The target is the enamine deaminase RidA (YjgF/YER057c/UK114 family) from Alphaproteobacteria.

Target sequence: MKQDFSRHEIDAPDAPRTTHRRYSQGIEIRNVSRTLYISGQIPVEADGARPSDFKAQARLAWRNVERQLAAAGMSLDDLVKVTVFLASYEYRDENAEVRFEIMGDRMVALSTVIAGPYDPAWLIEIEAIAAA

Starting nanobody, numbered sequentially along the chain: EVQLVESGGGLVQPGGSLRLSCAASGFTFKYWSMSWVRQAPGKGLEWVSYIKYDGSEINYADSVKGRFTISRDNSKNTLYLQMNSLRAEDTASYYCARIDMETDEYDVWGQGTLVTVSS

Here is the predicted structure of the unmutated complex.
Amino acid sequence: MKQDFSRHEIDAPDAPRTTHRRYSQGIEIRNVSRTLYISGQIPVEADGARPSDFKAQARLAWRNVERQLAAAGMSLDDLVKVTVFLASYEYRDENAEVRFEIMGDRMVALSTVIAGPYDPAWLIEIEAIAAA
Amino acid sequence: EVQLVESGGGLVQPGGSLRLSCAASGFTFKYWSMSWVRQAPGKGLEWVSYIKYDGSEINYADSVKGRFTISRDNSKNTLYLQMNSLRAEDTASYYCARIDMETDEYDVWGQGTLVTVSS
Repeated sequence: MKQDFSRHEIDAPDAPRTTHRRYSQGIEIRNVSRTLYISGQIPVEADGARPSDFKAQARLAWRNVERQLAAAGMSLDDLVKVTVFLASYEYRDENAEVRFEIMGDRMVALSTVIAGPYDPAWLIEIEAIAAA
Repeated sequence: EVQLVESGGGLVQPGGSLRLSCAASGFTFKYWSMSWVRQAPGKGLEWVSYIKYDGSEINYADSVKGRFTISRDNSKNTLYLQMNSLRAEDTASYYCARIDMETDEYDVWGQGTLVTVSS
């Protein structure tokens, strides 16, 4: 009998712990049948349009993540790891709010890094890993 | 500008009640979990109460359970602390604090409001 896919939050007792954060310190996955690696999604539409407002850019970058998931027959529920690249520290609050708006109570392993995306007009870029 | 402003402190007799308010501005209040934290004169910070962003989870320090009630009105961007059966040991400056979604630390604090419980 095949082992079923499972995922488990990891929170080491001898490392810094938090009780109310909106992400997991680690996600362990077992018996994975397929893994999707999503390149950094930029805040640009297929036709090249790019909003100037940070929240609009963040929503669009997340929508592009969802589009890649959908193309593979996956959804946000399948995300395991997300890395967010922010152009500036000033966007940290709005970034957290948009991520909550999109992800809700879904738990992933998360890194948020202040590192300018390739084009200075991109205020955010999101890469992700999904598994099923 | 991200701000938290407490109000409602004052002088009250033992056994009395006060209601503290914390007005939030400059961020989307309904997405953020909040705490009340207090500091008695000459003492360190003491966590008092926690409320989840949607109000679905609430916790209290043992020292205030049954006497204090935390609540929030997300439509008014306001956090509340109803304090009943006040005791002298509740004398403190009371702060509301926002919990950072990324670090789970308090990243925004109000200026505090003084509660004095005295005969």

Every structure and outcome here is a computed prediction, and none comes from a laboratory measurement.

The first design carries I99P+D104N, both in the binder's CDR3. Ile99 only grazes target His20, while Asp104 rests against target Thr18, His20 and Arg21 and hydrogen-bonds to the backbone of Thr19 and His20. The resulting complex is likely about as tight as with the starting nanobody, which remains the running best. Pro99 now packs against target His20, and Asn104 bonds to the backbone of target Arg17. Binder Ser33 and Asp100 also reach His20, but binder Tyr53 leaves target Phe100 and Asp105, so gains and losses may cancel.

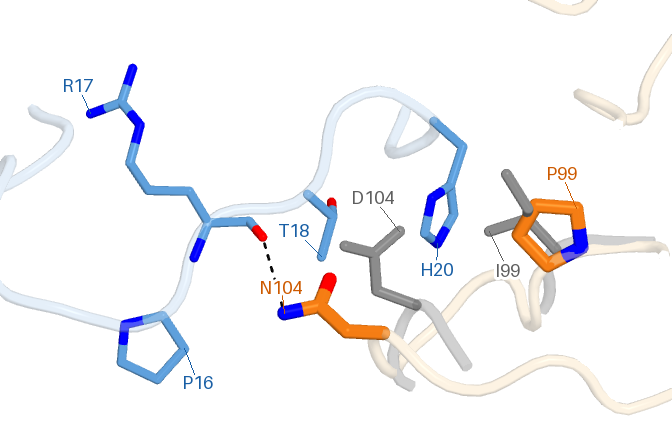
I99P+D104N near target Pro16, Arg17, Thr18 and His20, with the old binder laid onto the new pose; old side chains are gray, new ones orange and target residues blue. Only one of the repeated predictions is pictured each time, with dashes for its possible hydrogen bonds; the text goes by what most predictions agree on, which may be fewer bonds.

K30R changes a CDR1 lysine that has no lasting contact with the target. When it is applied, binding should strengthen, and this design becomes the running best. Arg30 makes no lasting contact either, and binder Trp32 stops packing against target Asp93. The contacts do not explain the gain.

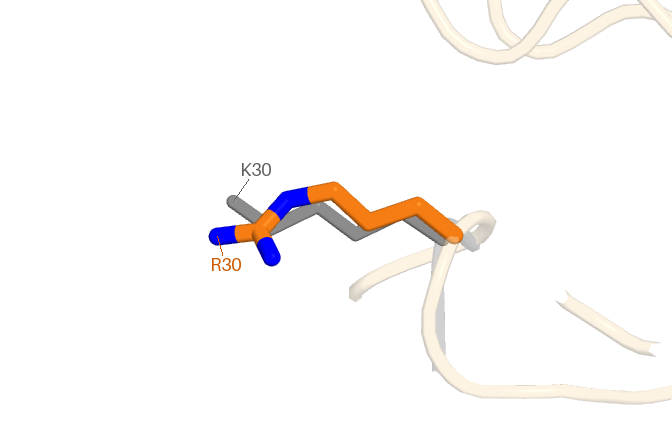
The K30R swap, with no target residue near enough to draw.

T28L+R98N alters binder Thr28, which hydrogen-bonds to target Glu97 through both backbone and side chain, and binder Arg98, which forms a salt bridge with target Asp93. The predicted verdict on binding is much worse, and the swaps are dropped. No reliable pose emerges. Leucine has no hydroxyl and asparagine no charge, so both plausibly suit this acidic helix poorly, though their effects cannot be separated.

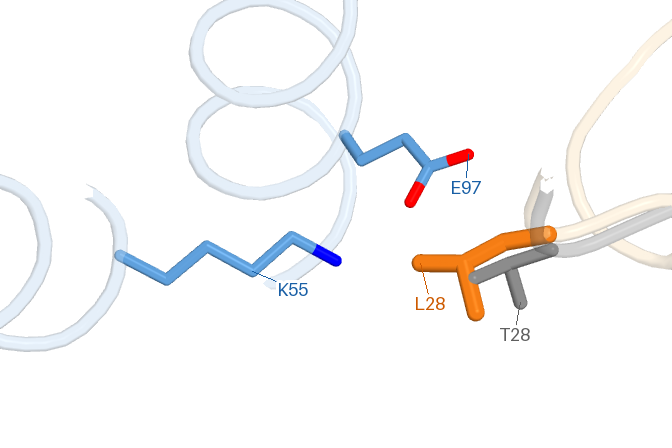
T28L laid onto the earlier design's pose, beside target Lys55 and Glu97.

In T28S+Y31W, binder Thr28, the partner of target Glu97, changes along with binder Tyr31, which lies against target Glu97 and Phe100. The pair makes predicted binding far weaker and is not kept. Ser28 retains the bonds to Glu97 and adds one to target Lys55, while Trp31 extends its packing to target Glu101. However, a backbone hydrogen bond between binder Met101 and target Arg22 disappears. The larger ring may disturb how the binder sits, but the local contacts alone would not suggest such a loss.

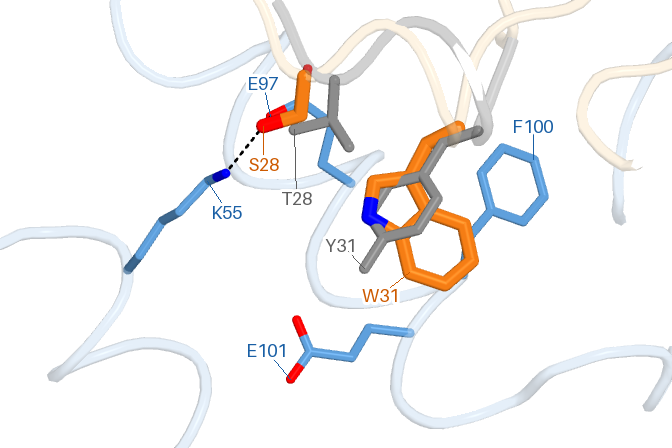
T28S+Y31W with target Lys55, Glu97, Phe100 and Glu101.

F29V+E102D involves binder Phe29, which has no stable target contact, and binder Glu102, which pairs with target Arg99, hydrogen-bonds to Thr112 and reaches Tyr23 through its own backbone. When these swaps are introduced, modelled binding is essentially unchanged, so the running best stays. The pose shifts, and the shorter Asp102 bonds to target Tyr23 and forms a salt bridge with target Arg92. A substitute positive partner may make up for what is lost.

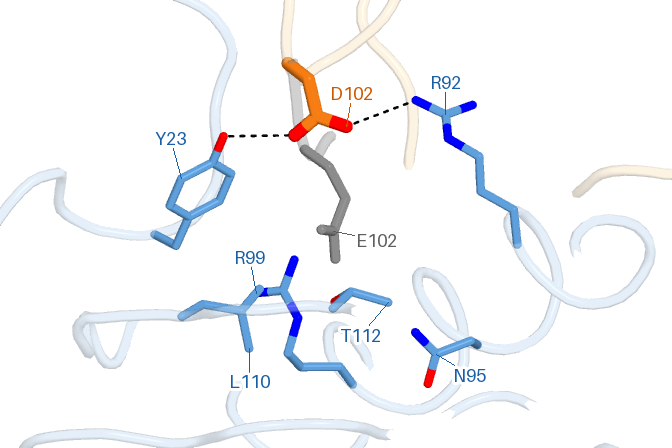
E102D among target Tyr23, Arg92, Asn95, Arg99, Leu110 and Thr112.

D104H replaces the binder aspartate that, in the running best, lies along target Thr18 to Arg21 and bonds to the backbone of Thr19, His20 and Arg21. It yields a binder expected to grip less firmly, and is set aside. His104 still touches target His20 and Arg21 but makes none of those hydrogen bonds, and binder Met101 loses its backbone bond to target Arg22 and its packing with Phe100. A compact carboxylate accepts bonds from backbone amides well, and probably fits this loop better than a ring does.

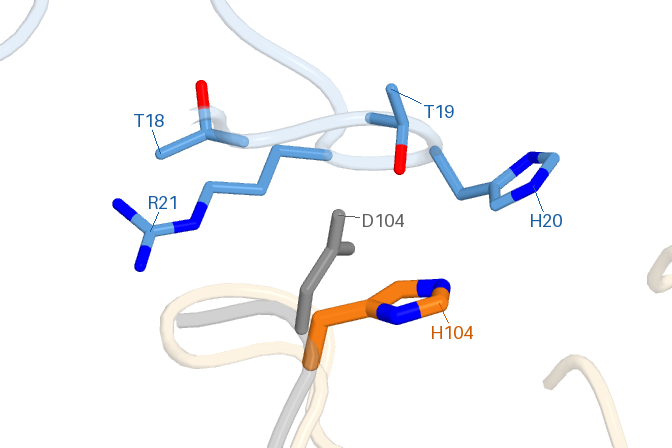
D104H beside target Thr18, Thr19, His20 and Arg21.

R98K+D104Q changes the binder's salt bridge partner for target Asp93 and the aspartate that holds the target loop around His20. This complex is likely far looser than with the running best, which stands. Lys98 keeps the salt bridge, while Gln104 touches target His20 and bonds to the backbone of Arg17 instead. Binder Tyr53 loses target Phe100 and Asp105, and binder Asp100 approaches the like-charged target Asp93. Keeping a positive charge at position 98 appears insufficient here, though either swap could be responsible.

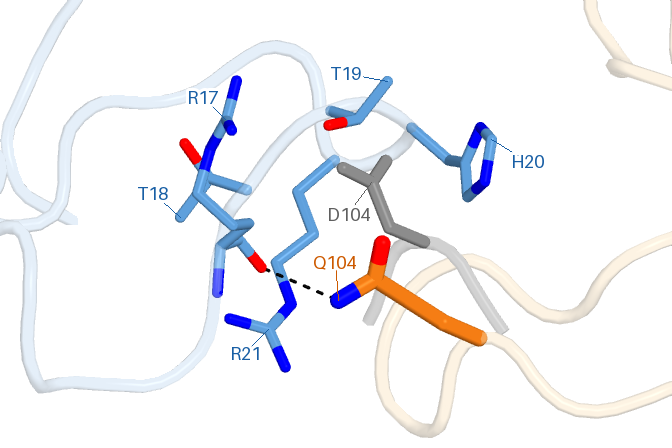
D104Q with target Arg17, Thr18, Thr19, His20 and Arg21.

R98N+I99S swaps two CDR3 neighbours: Arg98, paired with target Asp93, and Ile99, now resting against target His20. With both applied, the hold on the target should weaken sharply, and neither is carried forward. The binder cannot be placed with confidence. Losing a charge pair and a nonpolar contact together is a plausible cause.

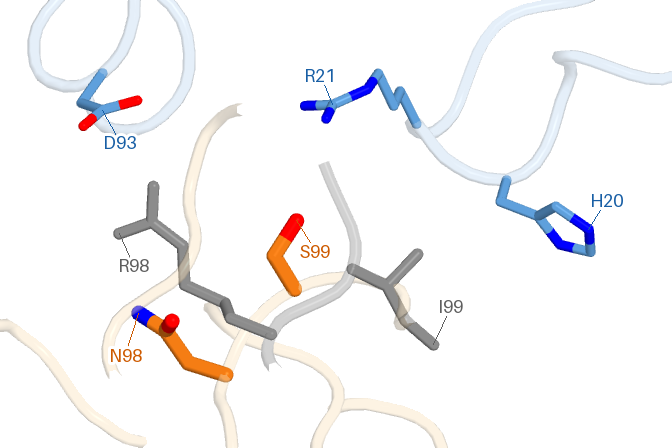
R98N+I99S near target His20, Arg21 and Asp93.

T28R+T103V replaces binder Thr28, bonded to target Glu97, and binder Thr103, which just brushes target Thr18. The computed verdict is greatly worsened binding, leaving the running best in place. Arg28 keeps the backbone bond to Glu97 but loses the side-chain bond, and sits near target Lys55 and Arg59. Val103 makes no lasting contact. Repulsion may contribute: a positive residue placed beside an acid also meets that acid's positive neighbours.

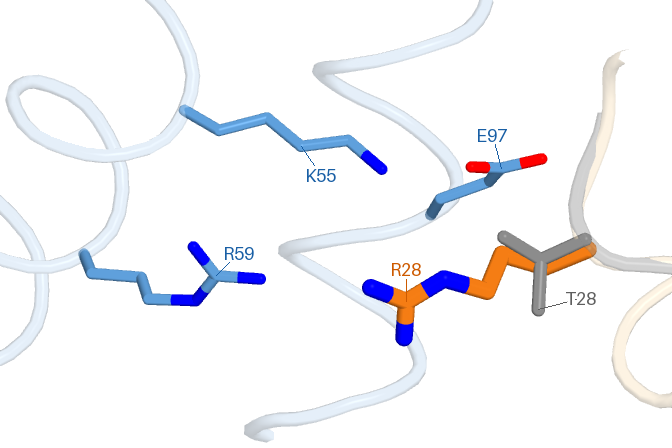
T28R with target Lys55, Arg59 and Glu97.

T103R+D104I takes the same lightly engaged binder Thr103 together with Asp104, which bonds to the target's loop backbone. The swaps make predicted binding much weaker and are discarded. Neither new residue keeps hold of the target, and the backbone bond between binder Met101 and target Arg22 is lost. Isoleucine's side chain cannot hydrogen-bond, which probably matters, although Arg103 may share the blame.

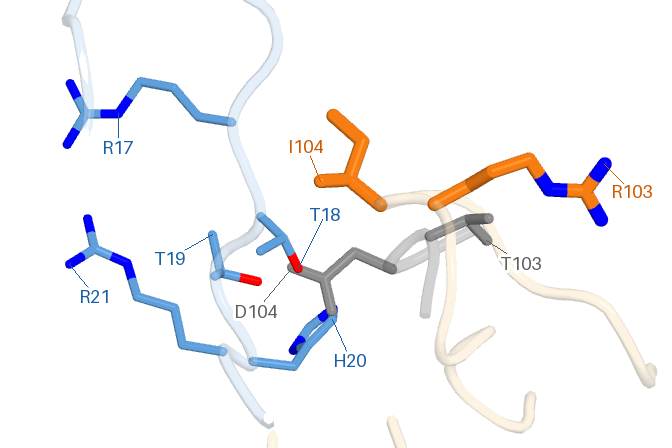
T103R+D104I beside target Arg17, Thr18, Thr19, His20 and Arg21.

Y31F+S33D lies in CDR1, where Tyr31 leans on target Glu97 and Phe100 and Ser33 has no regular partner. When the pair is introduced, modelled binding improves, and this becomes the running best. Phe31 preserves the packing and adds a backbone hydrogen bond to target Arg22, while Asp33 forms a salt bridge with that arginine. Binder Glu102 also gains a backbone bond to target Arg21. The new charge pair is an appealing explanation, but neither swap is tested alone.

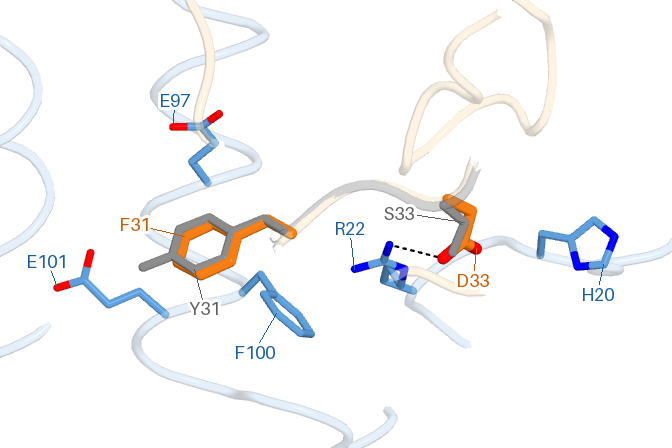
Y31F+S33D with target His20, Arg22, Glu97, Phe100 and Glu101.

W32N replaces the CDR1 tryptophan that both packs against target Glu97 and hydrogen-bonds to it. The resulting binder is predicted to grip far less firmly, so Trp32 stays. There is no dependable pose to inspect. Asparagine can donate a hydrogen bond, but it probably lacks the reach and broad surface that the indole ring offers this helix.

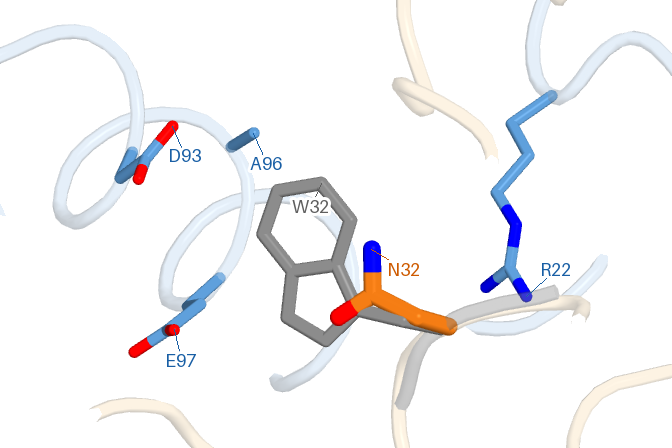
W32N near target Arg22, Asp93, Ala96 and Glu97.

F31Y+D107S returns a hydroxyl to the binder ring that rests on target Glu97 and Phe100, and replaces CDR3 Asp107, which lies near target Asp93. The complex is likely tighter than with the running best, and this design takes its place. Tyr31 keeps the earlier contacts and also reaches target Glu101, while Ser107 has no persistent contact. Added packing or relief of repulsion could each help, although binder Asp100 now sits close to target Asp93.

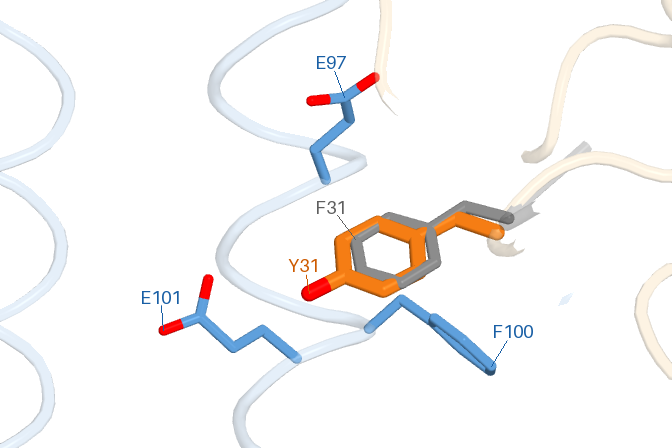
F31Y beside target Glu97, Phe100 and Glu101.

D100V removes that CDR3 acid from the vicinity of target Asp93. When it is applied, binding should weaken greatly, so Asp100 is retained. Val100 finds no stable partner. Binder Tyr53 gains packing with target Arg22, but binder Glu102 loses its bond to target Thr112 and binder Asp104 its packing with target His20. Asp100 may help shape CDR3, in which case an apparent charge conflict can be worth tolerating.

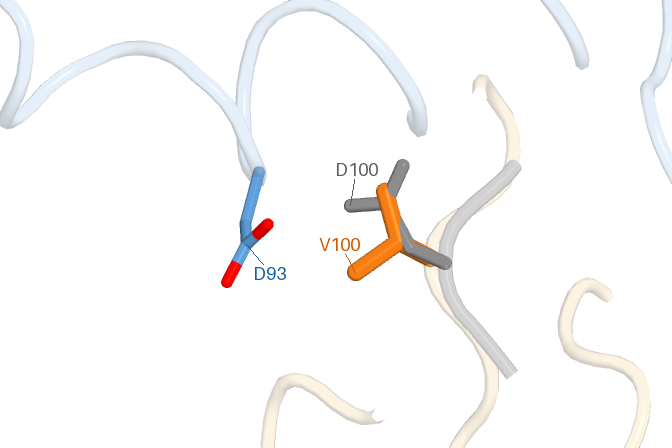
D100V with target Asp93.

R98H+D100V changes two binder residues facing target Asp93, the arginine that pairs with it and the aspartate nearby. The predicted verdict is much poorer binding, and the running best is unchanged. No trustworthy placement of the binder results. Since D100V is already damaging alone, this design says little about the histidine.

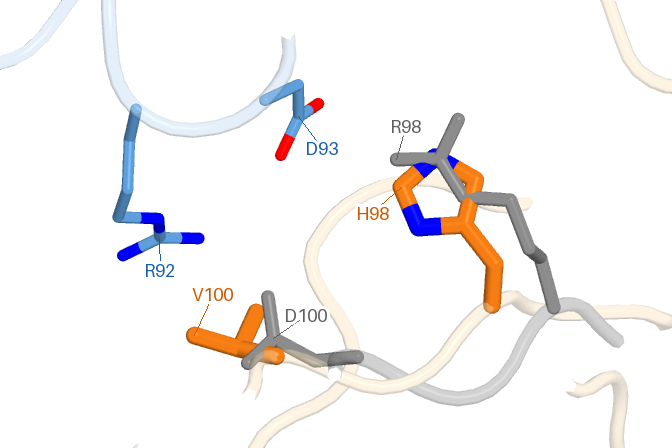
R98H+D100V near target Arg92 and Asp93.

R98H+D104N again replaces the binder's partner for target Asp93, this time with the aspartate bonded to the backbone of target Thr19, His20 and Arg21. The pair makes computed binding weaker and is not adopted. His98 scarcely reaches Asp93, and Asn104 keeps only the bond to Thr19. Binder Glu57 gains a hydrogen bond to target His20, apparently too little to offset the missing salt bridge and loop contacts.

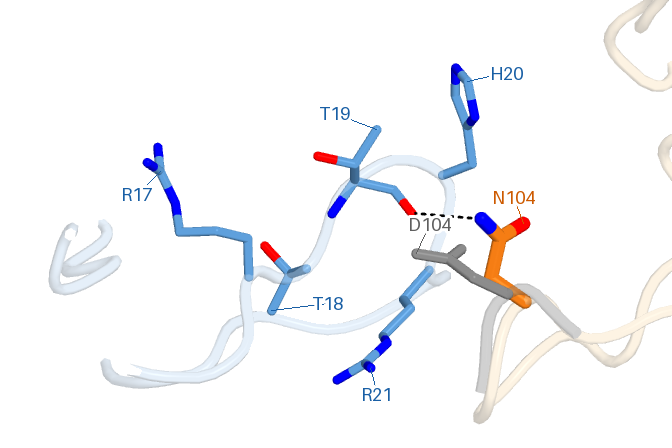
D104N with target Arg17, Thr18, Thr19, His20 and Arg21.

Y31R+Y53K exchanges two binder tyrosines. Tyr31 covers target Glu97, Phe100 and Glu101 and bonds through its backbone to Arg22, while Tyr53 in CDR2 touches target Phe100 and hydrogen-bonds to Asp105. The swaps yield a binder expected to hold on far less firmly, and are rejected. Its pose is too uncertain to read. Despite the nearby acids, flexible positive chains may be poor substitutes for rings around target Phe100.

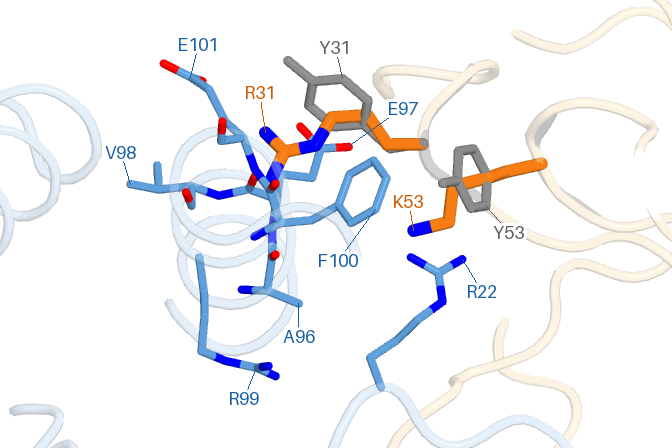
Y31R+Y53K laid onto the earlier design's pose, with target Arg22 and Ala96 through Glu101.

F27K+I99Y alters binder Phe27, at the edge of contact with target Glu97, and binder Ile99, which sits against target His20. When they are introduced, predicted binding is greatly weakened, and the running best stands. No convincing pose is found, so contacts cannot settle the cause. Tyrosine might crowd the target loop, or losing Phe27 might unsettle CDR1.

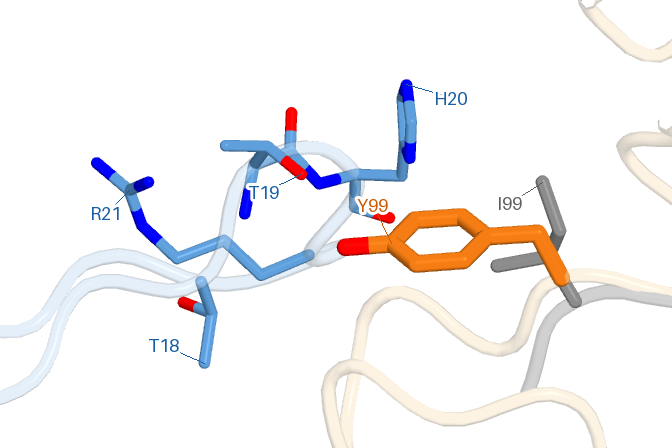
I99Y laid onto the earlier design's pose, beside target Thr18, Thr19, His20 and Arg21.

The overall best design carries K30R+S33D+D107S, with position 31 back at its original tyrosine. It is predicted to bind far better than the starting nanobody, and its interface is modelled with confidence.

Final sequence: EVQLVESGGGLVQPGGSLRLSCAASGFTFRYWDMSWVRQAPGKGLEWVSYIKYDGSEINYADSVKGRFTISRDNSKNTLYLQMNSLRAEDTASYYCARIDMETDEYSVWGQGTLVTVSS

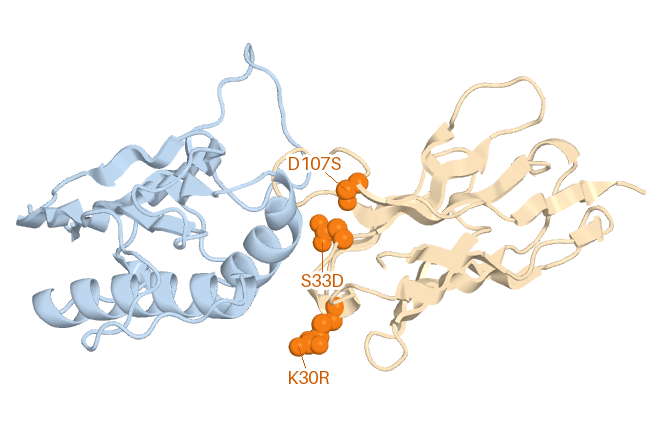
The whole final complex, with the target pale blue, the binder pale orange and the side chains that differ from the start as orange spheres.

The predictions favor a binder that holds both the target's helix from Asp93 to Glu101 and its loop from Thr18 to Tyr23. Along the helix, they favor a small hydroxyl-bearing Thr28 and a broad Trp32 bonding to target Glu97, Arg98 pairing with target Asp93, and aromatic rings at binder positions 31 and 53 around target Phe100.

Toward the loop, they favor acids on the binder: Asp33 for target Arg22, Asp104 for the loop's backbone, and Glu102 for target Tyr23 and nearby Arg99 and Thr112. Binder Tyr50 and Ile99 supply packing against target His20, and binder Met101 spans loop and helix by touching target Arg22, Ala96 and Phe100. There is some latitude, since I99P+D104N and F29V+E102D are each tolerated as pairs. The favored binder also has a neutral Ser107 and keeps Arg30 and Asp100, whose value is not evident from their direct contacts.

The predictions argue against shrinking binder Trp32, putting histidine at 104 or putting valine at 100. With less certainty, because the swaps come in pairs, they also disfavor replacing Arg98, using a longer or nonpolar side chain at 104, trading the rings at 31 and 53 for positive charges, and placing a positive residue at 28 beside target Lys55 and Arg59.